Q: What surface of the target does the binder cover?

A: The target is a nucleic acid-binding protein, or possibly one domain of it. The two-helix, 72-residue minibinder lies across a short helix, nearby loops and part of another helix. All structures here are computed, and the effects on binding are estimates that no experiment has tested.

Q: The target reads: MVLIVADTSALVSLGTVAGTPPNPLDLLLDSHTAVVPEQVVDELTETASYDDASGEAAQAVLDRRSAFETRSTELDETFPLDDGENAAVTLANDIDAVQLLCDEFNRLALVHASLAETRLVTTPILLTALVRNDAISPDAADEFLAEMSDARSWSSNTYVERAQSTLRQQRDNEQPDPK

The binder starts as: RRRRRDRDRDRADELLLFEMDEDELEELKREYKLNKAQFREYAKNGSDGGAKVLAKMQRILQKMEEIMERLQ

In silico complex, binder last:
Amino acid sequence: MVLIVADTSALVSLGTVAGTPPNPLDLLLDSHTAVVPEQVVDELTETASYDDASGEAAQAVLDRRSAFETRSTELDETFPLDDGENAAVTLANDIDAVQLLCDEFNRLALVHASLAETRLVTTPILLTALVRNDAISPDAADEFLAEMSDARSWSSNTYVERAQSTLRQQRDNEQPDPK
Amino acid sequence: RRRRRDRDRDRADELLLFEMDEDELEELKREYKLNKAQFREYAKNGSDGGAKVLAKMQRILQKMEEIMERLQ
Repeated sequence: MVLIVADTSALVSLGTVAGTPPNPLDLLLDSHTAVVPEQVVDELTETASYDDASGEAAQAVLDRRSAFETRSTELDETFPLDDGENAAVTLANDIDAVQLLCDEFNRLALVHASLAETRLVTTPILLTALVRNDAISPDAADEFLAEMSDARSWSSNTYVERAQSTLRQQRDNEQPDPK
Repeated sequence: RRRRRDRDRDRADELLLFEMDEDELEELKREYKLNKAQFREYAKNGSDGGAKVLAKMQRILQKMEEIMERLQ
């Protein structure tokens, strides 16, 4: 199974659509060995204390805590990242994670530049990968992406638009559209 | 009738551009790390030469961001 580290931003994104299976969070946890820094669990716990949609999303992730490992990691003072991002990048480098899941769209270049060998993935891209692996249909992925985008206020997000284009291609490859 | 053949050609073109972008992204990442090491040497020695290196690092990150948006 693929070793993946996830940060708070990505886990909250997945939490917004974590209802009855199948959903992207449960599919990720079933297909990957997920490891989360203690700093990220602390951030989720604080987020879950608020009575709003992000708090509900964070709680949905915490309800699944038995499905991922939590590890302590020290922050790397040479990374100009906030504590949650720093912890996730440092952990990914320390354990040679295959992937880091992160939705800090405004800082992805810096996150990528701070990783040694780990591949950076966003939750929109994760949805396209789930379709490619036949775990969900392109239509289901489109619906998840739309709901996540609404909950996270991604209304002019190039990464989301890119994923939507990819999902359209995946749909066209499965069946031609009626004209 | 031409949709599958057009999609196959378009996908092949996209894969070639993706491979070129991926190579450029990794080169920029290496350049960023080299400049970060230089910046740390200036800061460690108390030199004021770091401002130009920091500006260069910021430009590299901007170029990387543009490429990453295409690769996502």

Which residues meet?

A: The binder's first helix runs past target H112, A113, L115, A116 and T78. Its second covers target L108, A109, L110, H112 and A113, ending near I125, T158, Y159 and R162. Each round makes replacements in the parent sequence, the best binder so far, and is judged against it.

Q: What comes of K to H at position 36 with L to Y at position 54?

A: The pair is expected to enhance affinity and enters the parent sequence. Like the lysine, H36 rests against target T78 and hydrogen bonds to its backbone. Position 54 makes no lasting contact either way, so the contacts leave the gain unexplained.

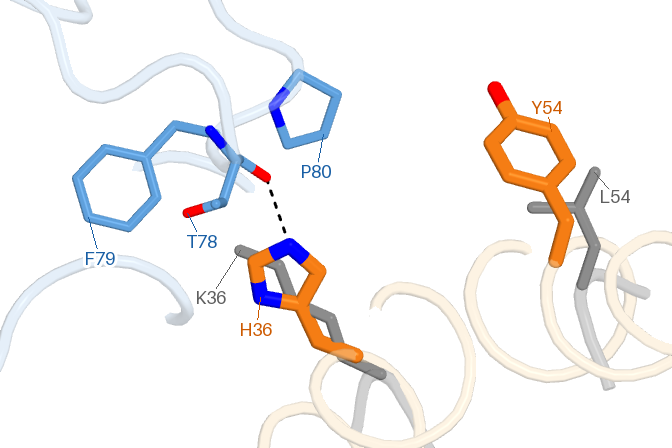
K to H at 36 and L to Y at 54 near target T78, F79 and P80, with old side chains gray, new ones orange and target residues blue. These views use one predicted model apiece and draw its polar contacts as dashes; the text follows the consensus of the predictions, so the two can differ.

Q: And E to D at position 26 with Y to T at position 32?

A: They are expected to reduce affinity sharply, and no reliable binding arrangement emerges. E26 hydrogen bonds to target H112, and Y32 lies against target A113. Both replacements are shorter and may fall out of reach.

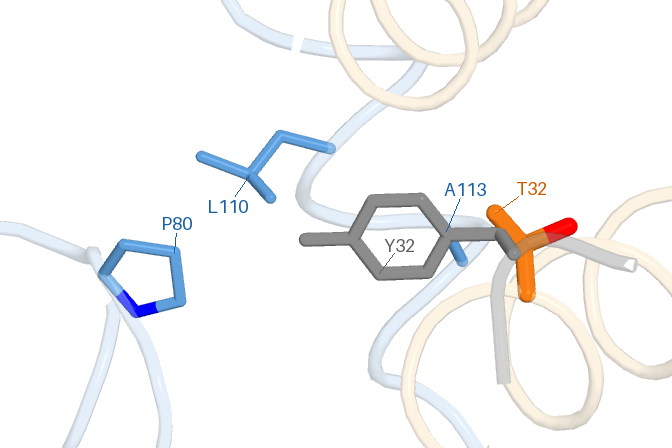
Y to T at 32, overlaid on the earlier pose, with target P80, L110 and A113.

Q: What about Y to V at position 32 and H to N at position 36?

A: A large reduction in affinity is expected, again with uncertain placement. Valine offers target A113 less surface than tyrosine, and asparagine lacks the ring that meets target T78. Either could be responsible.

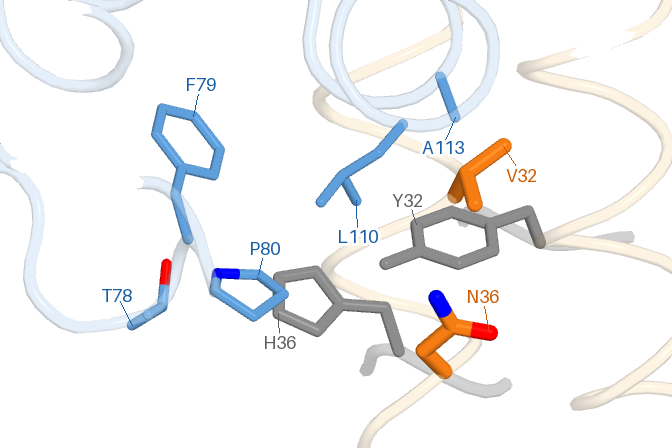
Y to V at 32 and H to N at 36, overlaid on the earlier pose, near target T78 and A113.

Q: How do R to Y at position 40 and E to Q at position 69 fare?

A: Together they are expected to enhance affinity, and both are kept. Position 40 still touches target T78, and position 69 still meets target T158 and Y159. Shedding two charges may make these contacts easier to bury, though neither replacement can be credited alone.

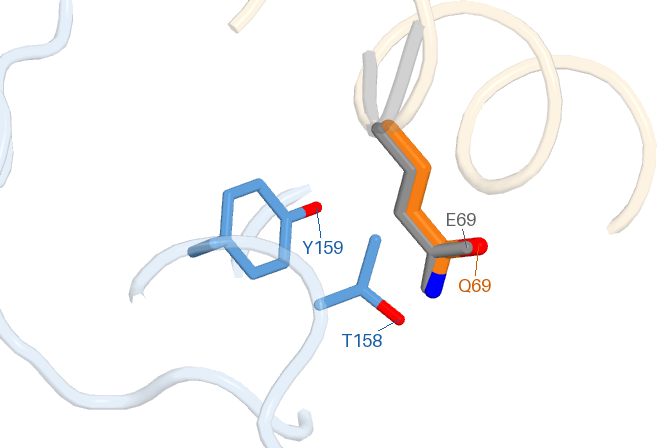
E to Q at 69 beside target T158 and Y159.

Q: What follows from E to D at position 26 with Q to N at position 69?

A: Expected affinity is greatly reduced. Each side chain loses one carbon. D26 gives up the hydrogen bond to target H112, while N69 only grazes target T158, Y159 and R162. Similar chemistry apparently cannot make up for lost length.

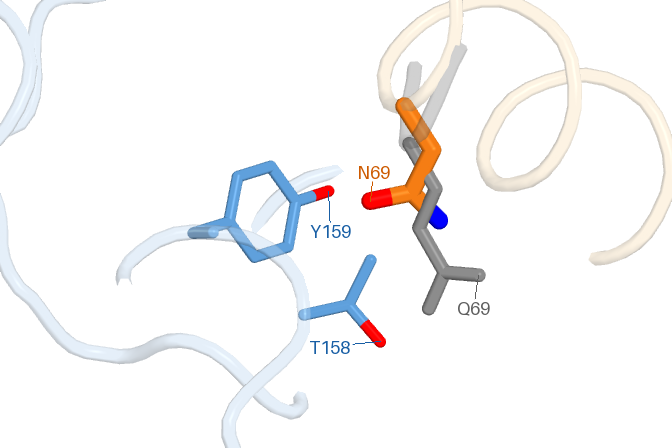
Q to N at 69 beside target T158 and Y159.

Q: Take Y to R at position 32 with L to V at position 61.

A: These are expected to reduce affinity steeply, and the binder finds no dependable position. Arginine puts a charge where a ring covers target A113, and valine may be too short to fill leucine's place against target A109 and L110.

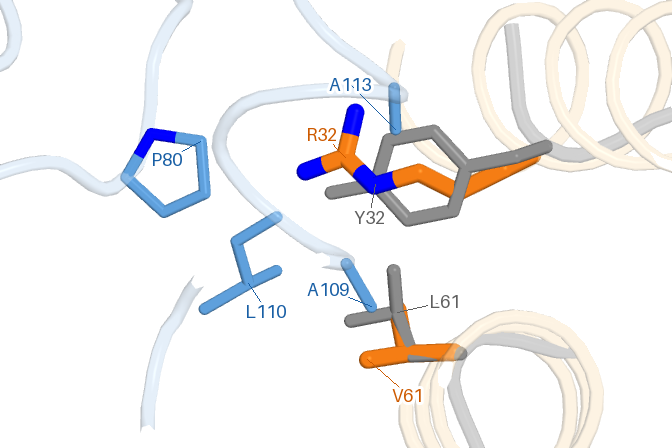
Y to R at 32 and L to V at 61 with target P80, A109, L110 and A113.

Q: And K to T at position 29 with M to L at position 68?

A: Affinity is expected to be much reduced. K29 hydrogen bonds to the target backbone at H112, L115 and A116, whereas T29 reaches only H112. L68 keeps methionine's contacts with target L108 and A109 but loses H112. Binder E26 and K33 also lose hydrogen bonds, to target H112 and the A113 backbone respectively.

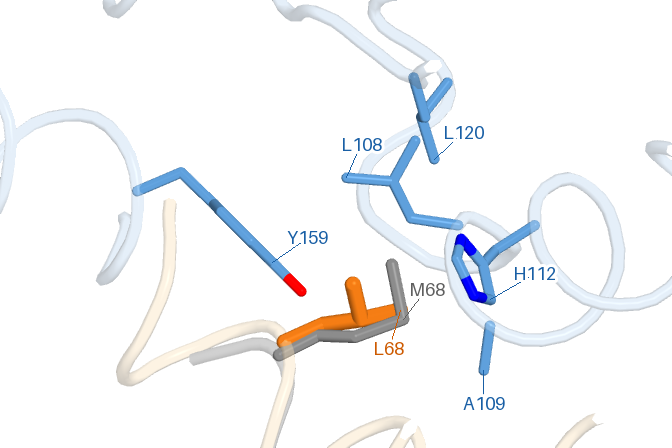
M to L at 68 near target L108, A109 and H112.

Q: What happens with H to Y at position 36 and Y to F at position 40?

A: The expectation is strongly reduced affinity, with no trustworthy model of the complex. Both positions face target T78. Tyrosine may be too long to reproduce histidine's backbone hydrogen bond, but the effect of removing the hydroxyl at 40 cannot be separated out.

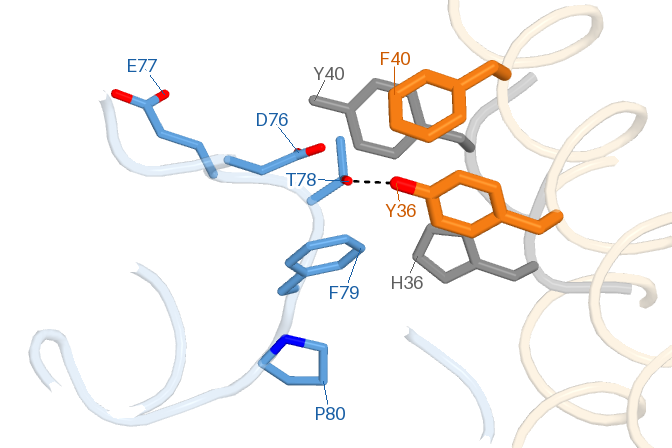
H to Y at 36 and Y to F at 40 beside the target's D76 to P80 stretch.

Q: How about Y to F at position 40 with M to W at position 68?

A: This combination is expected to reduce affinity substantially. F40 still touches target T78. W68 retains target L108 and H112 and adds L120, T122 and Y159, but leaves A109. Meanwhile, binder E26 and K29 lose hydrogen bonds to target H112, and K33 loses one to A113. The bulky ring may unseat the first helix.

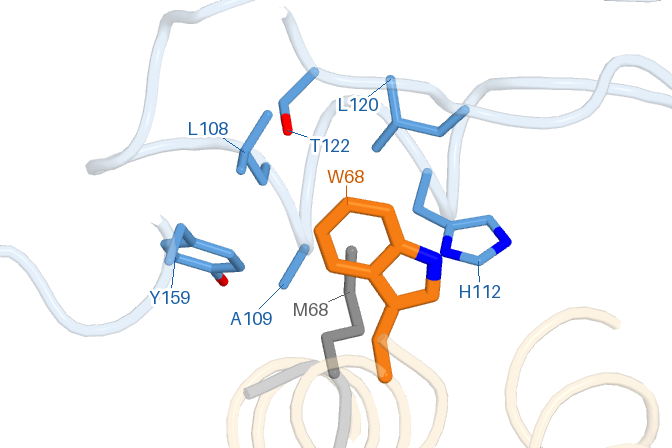
M to W at 68 among target L108, A109, H112, L120, T122 and Y159.

Q: What do L to Y at position 25 and Y to H at position 40 do?

A: They are expected to reduce affinity markedly. Each keeps its old contact and adds a hydrogen bond, Y25 to target H112 and H40 to the target's T78 backbone. But the binder shifts: its E14 gains a salt bridge with target R119, while E26 and K29 lose their bonds to H112, and Q69 leaves target T158. The new bonds seemingly fail to repay those losses.

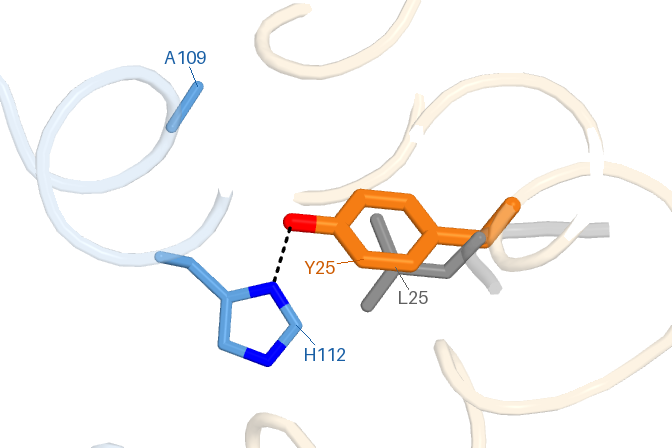
L to Y at 25 beside target A109 and H112.

Q: And K to H at position 29 with M to N at position 68?

A: Heavily reduced affinity is expected, and the binder's placement is unresolved. Histidine probably cannot reach all three of lysine's backbone partners, and polar asparagine seems ill suited to the nonpolar target L108 and A109.

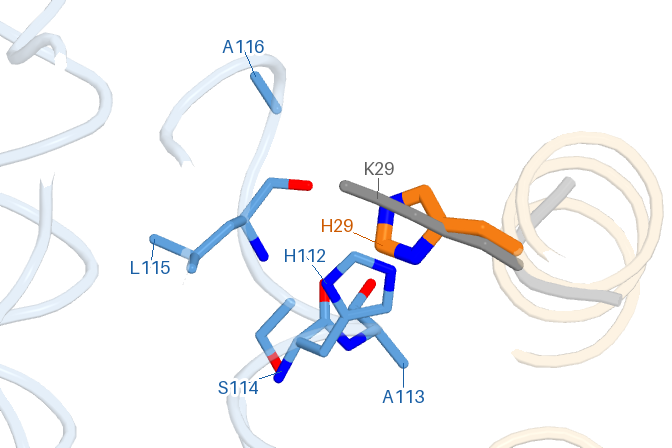
K to H at 29, overlaid on the earlier pose, beside target H112 to A116.

Q: What about E to T at position 26 and K to W at position 33?

A: Affinity is expected to be reduced by a wide margin, with no convincing arrangement. Threonine may not reach target H112, and tryptophan lacks the flexible amine with which K33 bonds to the target backbone at A113 and L115.

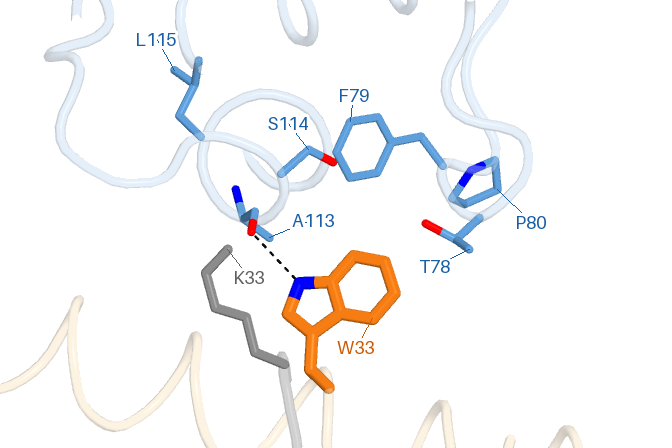
K to W at 33 near target T78, A113 and L115.

Q: How does K to H at position 33 fare with M to Y at position 68?

A: The two are expected to reduce affinity severely, leaving the binding geometry uncertain. Rings take over from flexible chains, which may cost K33's backbone bonds and M68's fit against target L108, A109 and H112.

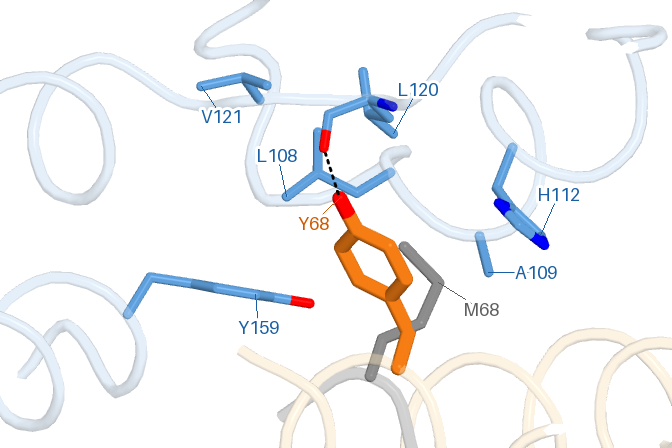
M to Y at 68 near target L108, A109, H112 and Y159.

Q: And Y to L at position 40 with E to S at position 65?

A: Enhanced affinity is expected, and both join the parent sequence. L40 keeps the contact with target T78. S65 gives up glutamate's hydrogen bond to target Y159 and only brushes it and A109, while binder K33 loses its A113 bond. These contacts do not account for the gain.

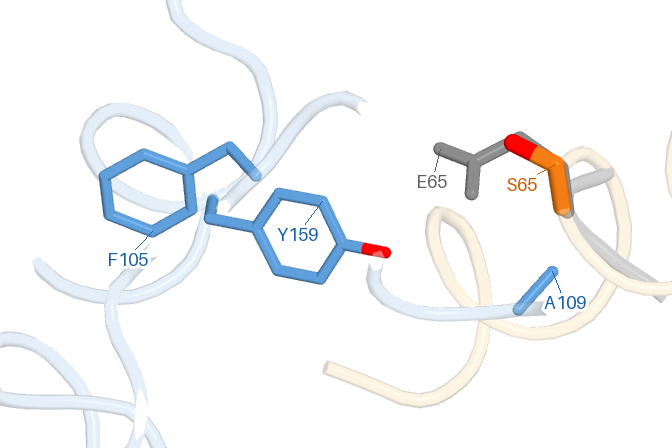
E to S at 65 near target F105, A109 and Y159.

Q: What comes of A to P at position 37 with Q to L at position 72?

A: This round is expected to reduce affinity. L72 keeps target Y159 but trades I125 for L120. Position 37 has no lasting contact before or after, though proline may distort the first helix.

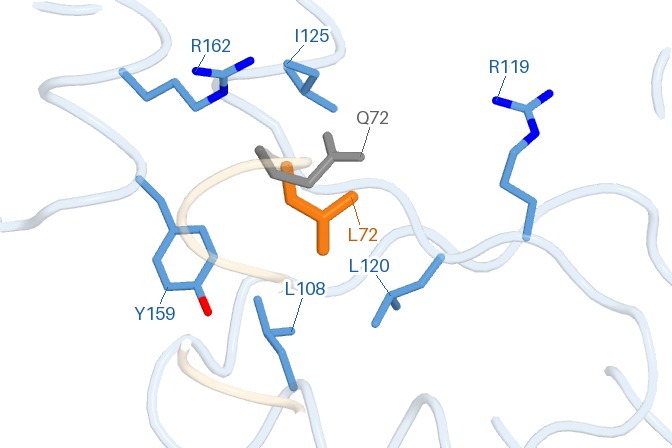
Q to L at 72 near target L120, I125 and Y159.

Q: What about L to V at position 15 and M to E at position 20?

A: Expected affinity is essentially unchanged, so the parent sequence stands. Neither position has steady contact with the target, before or after.

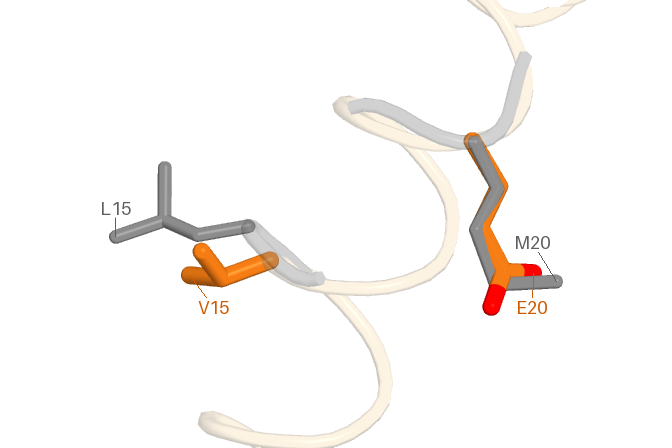
L to V at 15 and M to E at 20, with no target residue close enough to draw.

Q: Which design comes out best?

A: The one carrying H36, L40, Y54, S65 and Q69, which has a confidently modeled interface and is expected to enhance affinity greatly over the start: RRRRRDRDRDRADELLLFEMDEDELEELKREYKLNHAQFLEYAKNGSDGGAKVYAKMQRILQKMSEIMQRLQ

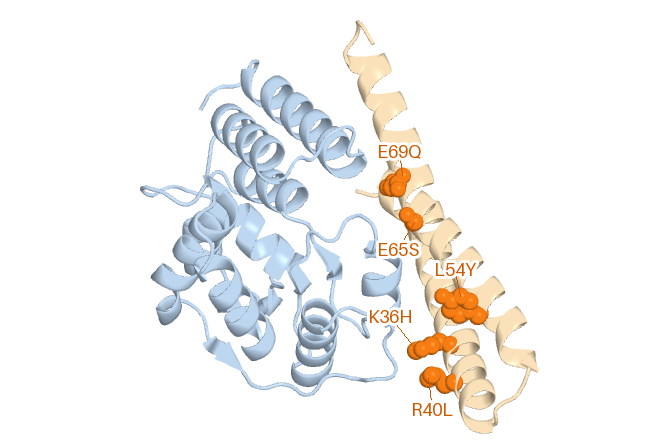
The final complex, target pale blue and binder pale orange, with side chains that differ from the start as orange spheres.

Q: So what does this target want from a binder?

A: The predictions favor long polar side chains around target H112 and the following loop: binder E26 for the histidine, and K29 and K33 for the backbone. They favor nonpolar cover of the target's L108 to A113 helix from L25, the Y32 ring, L61, M64 and flexible M68. At the edges, they favor H36 and L40 against target T78, and neutral Q69 and Q72 near target Y159.

Since replacements come in pairs, individual preferences remain inferences. Still, the predictions argue against shortening 26, 29, 32, 61 or 69, putting rings at 25, 29, 33 or 68, and adding contacts at the expense of the hydrogen bonds around target H112.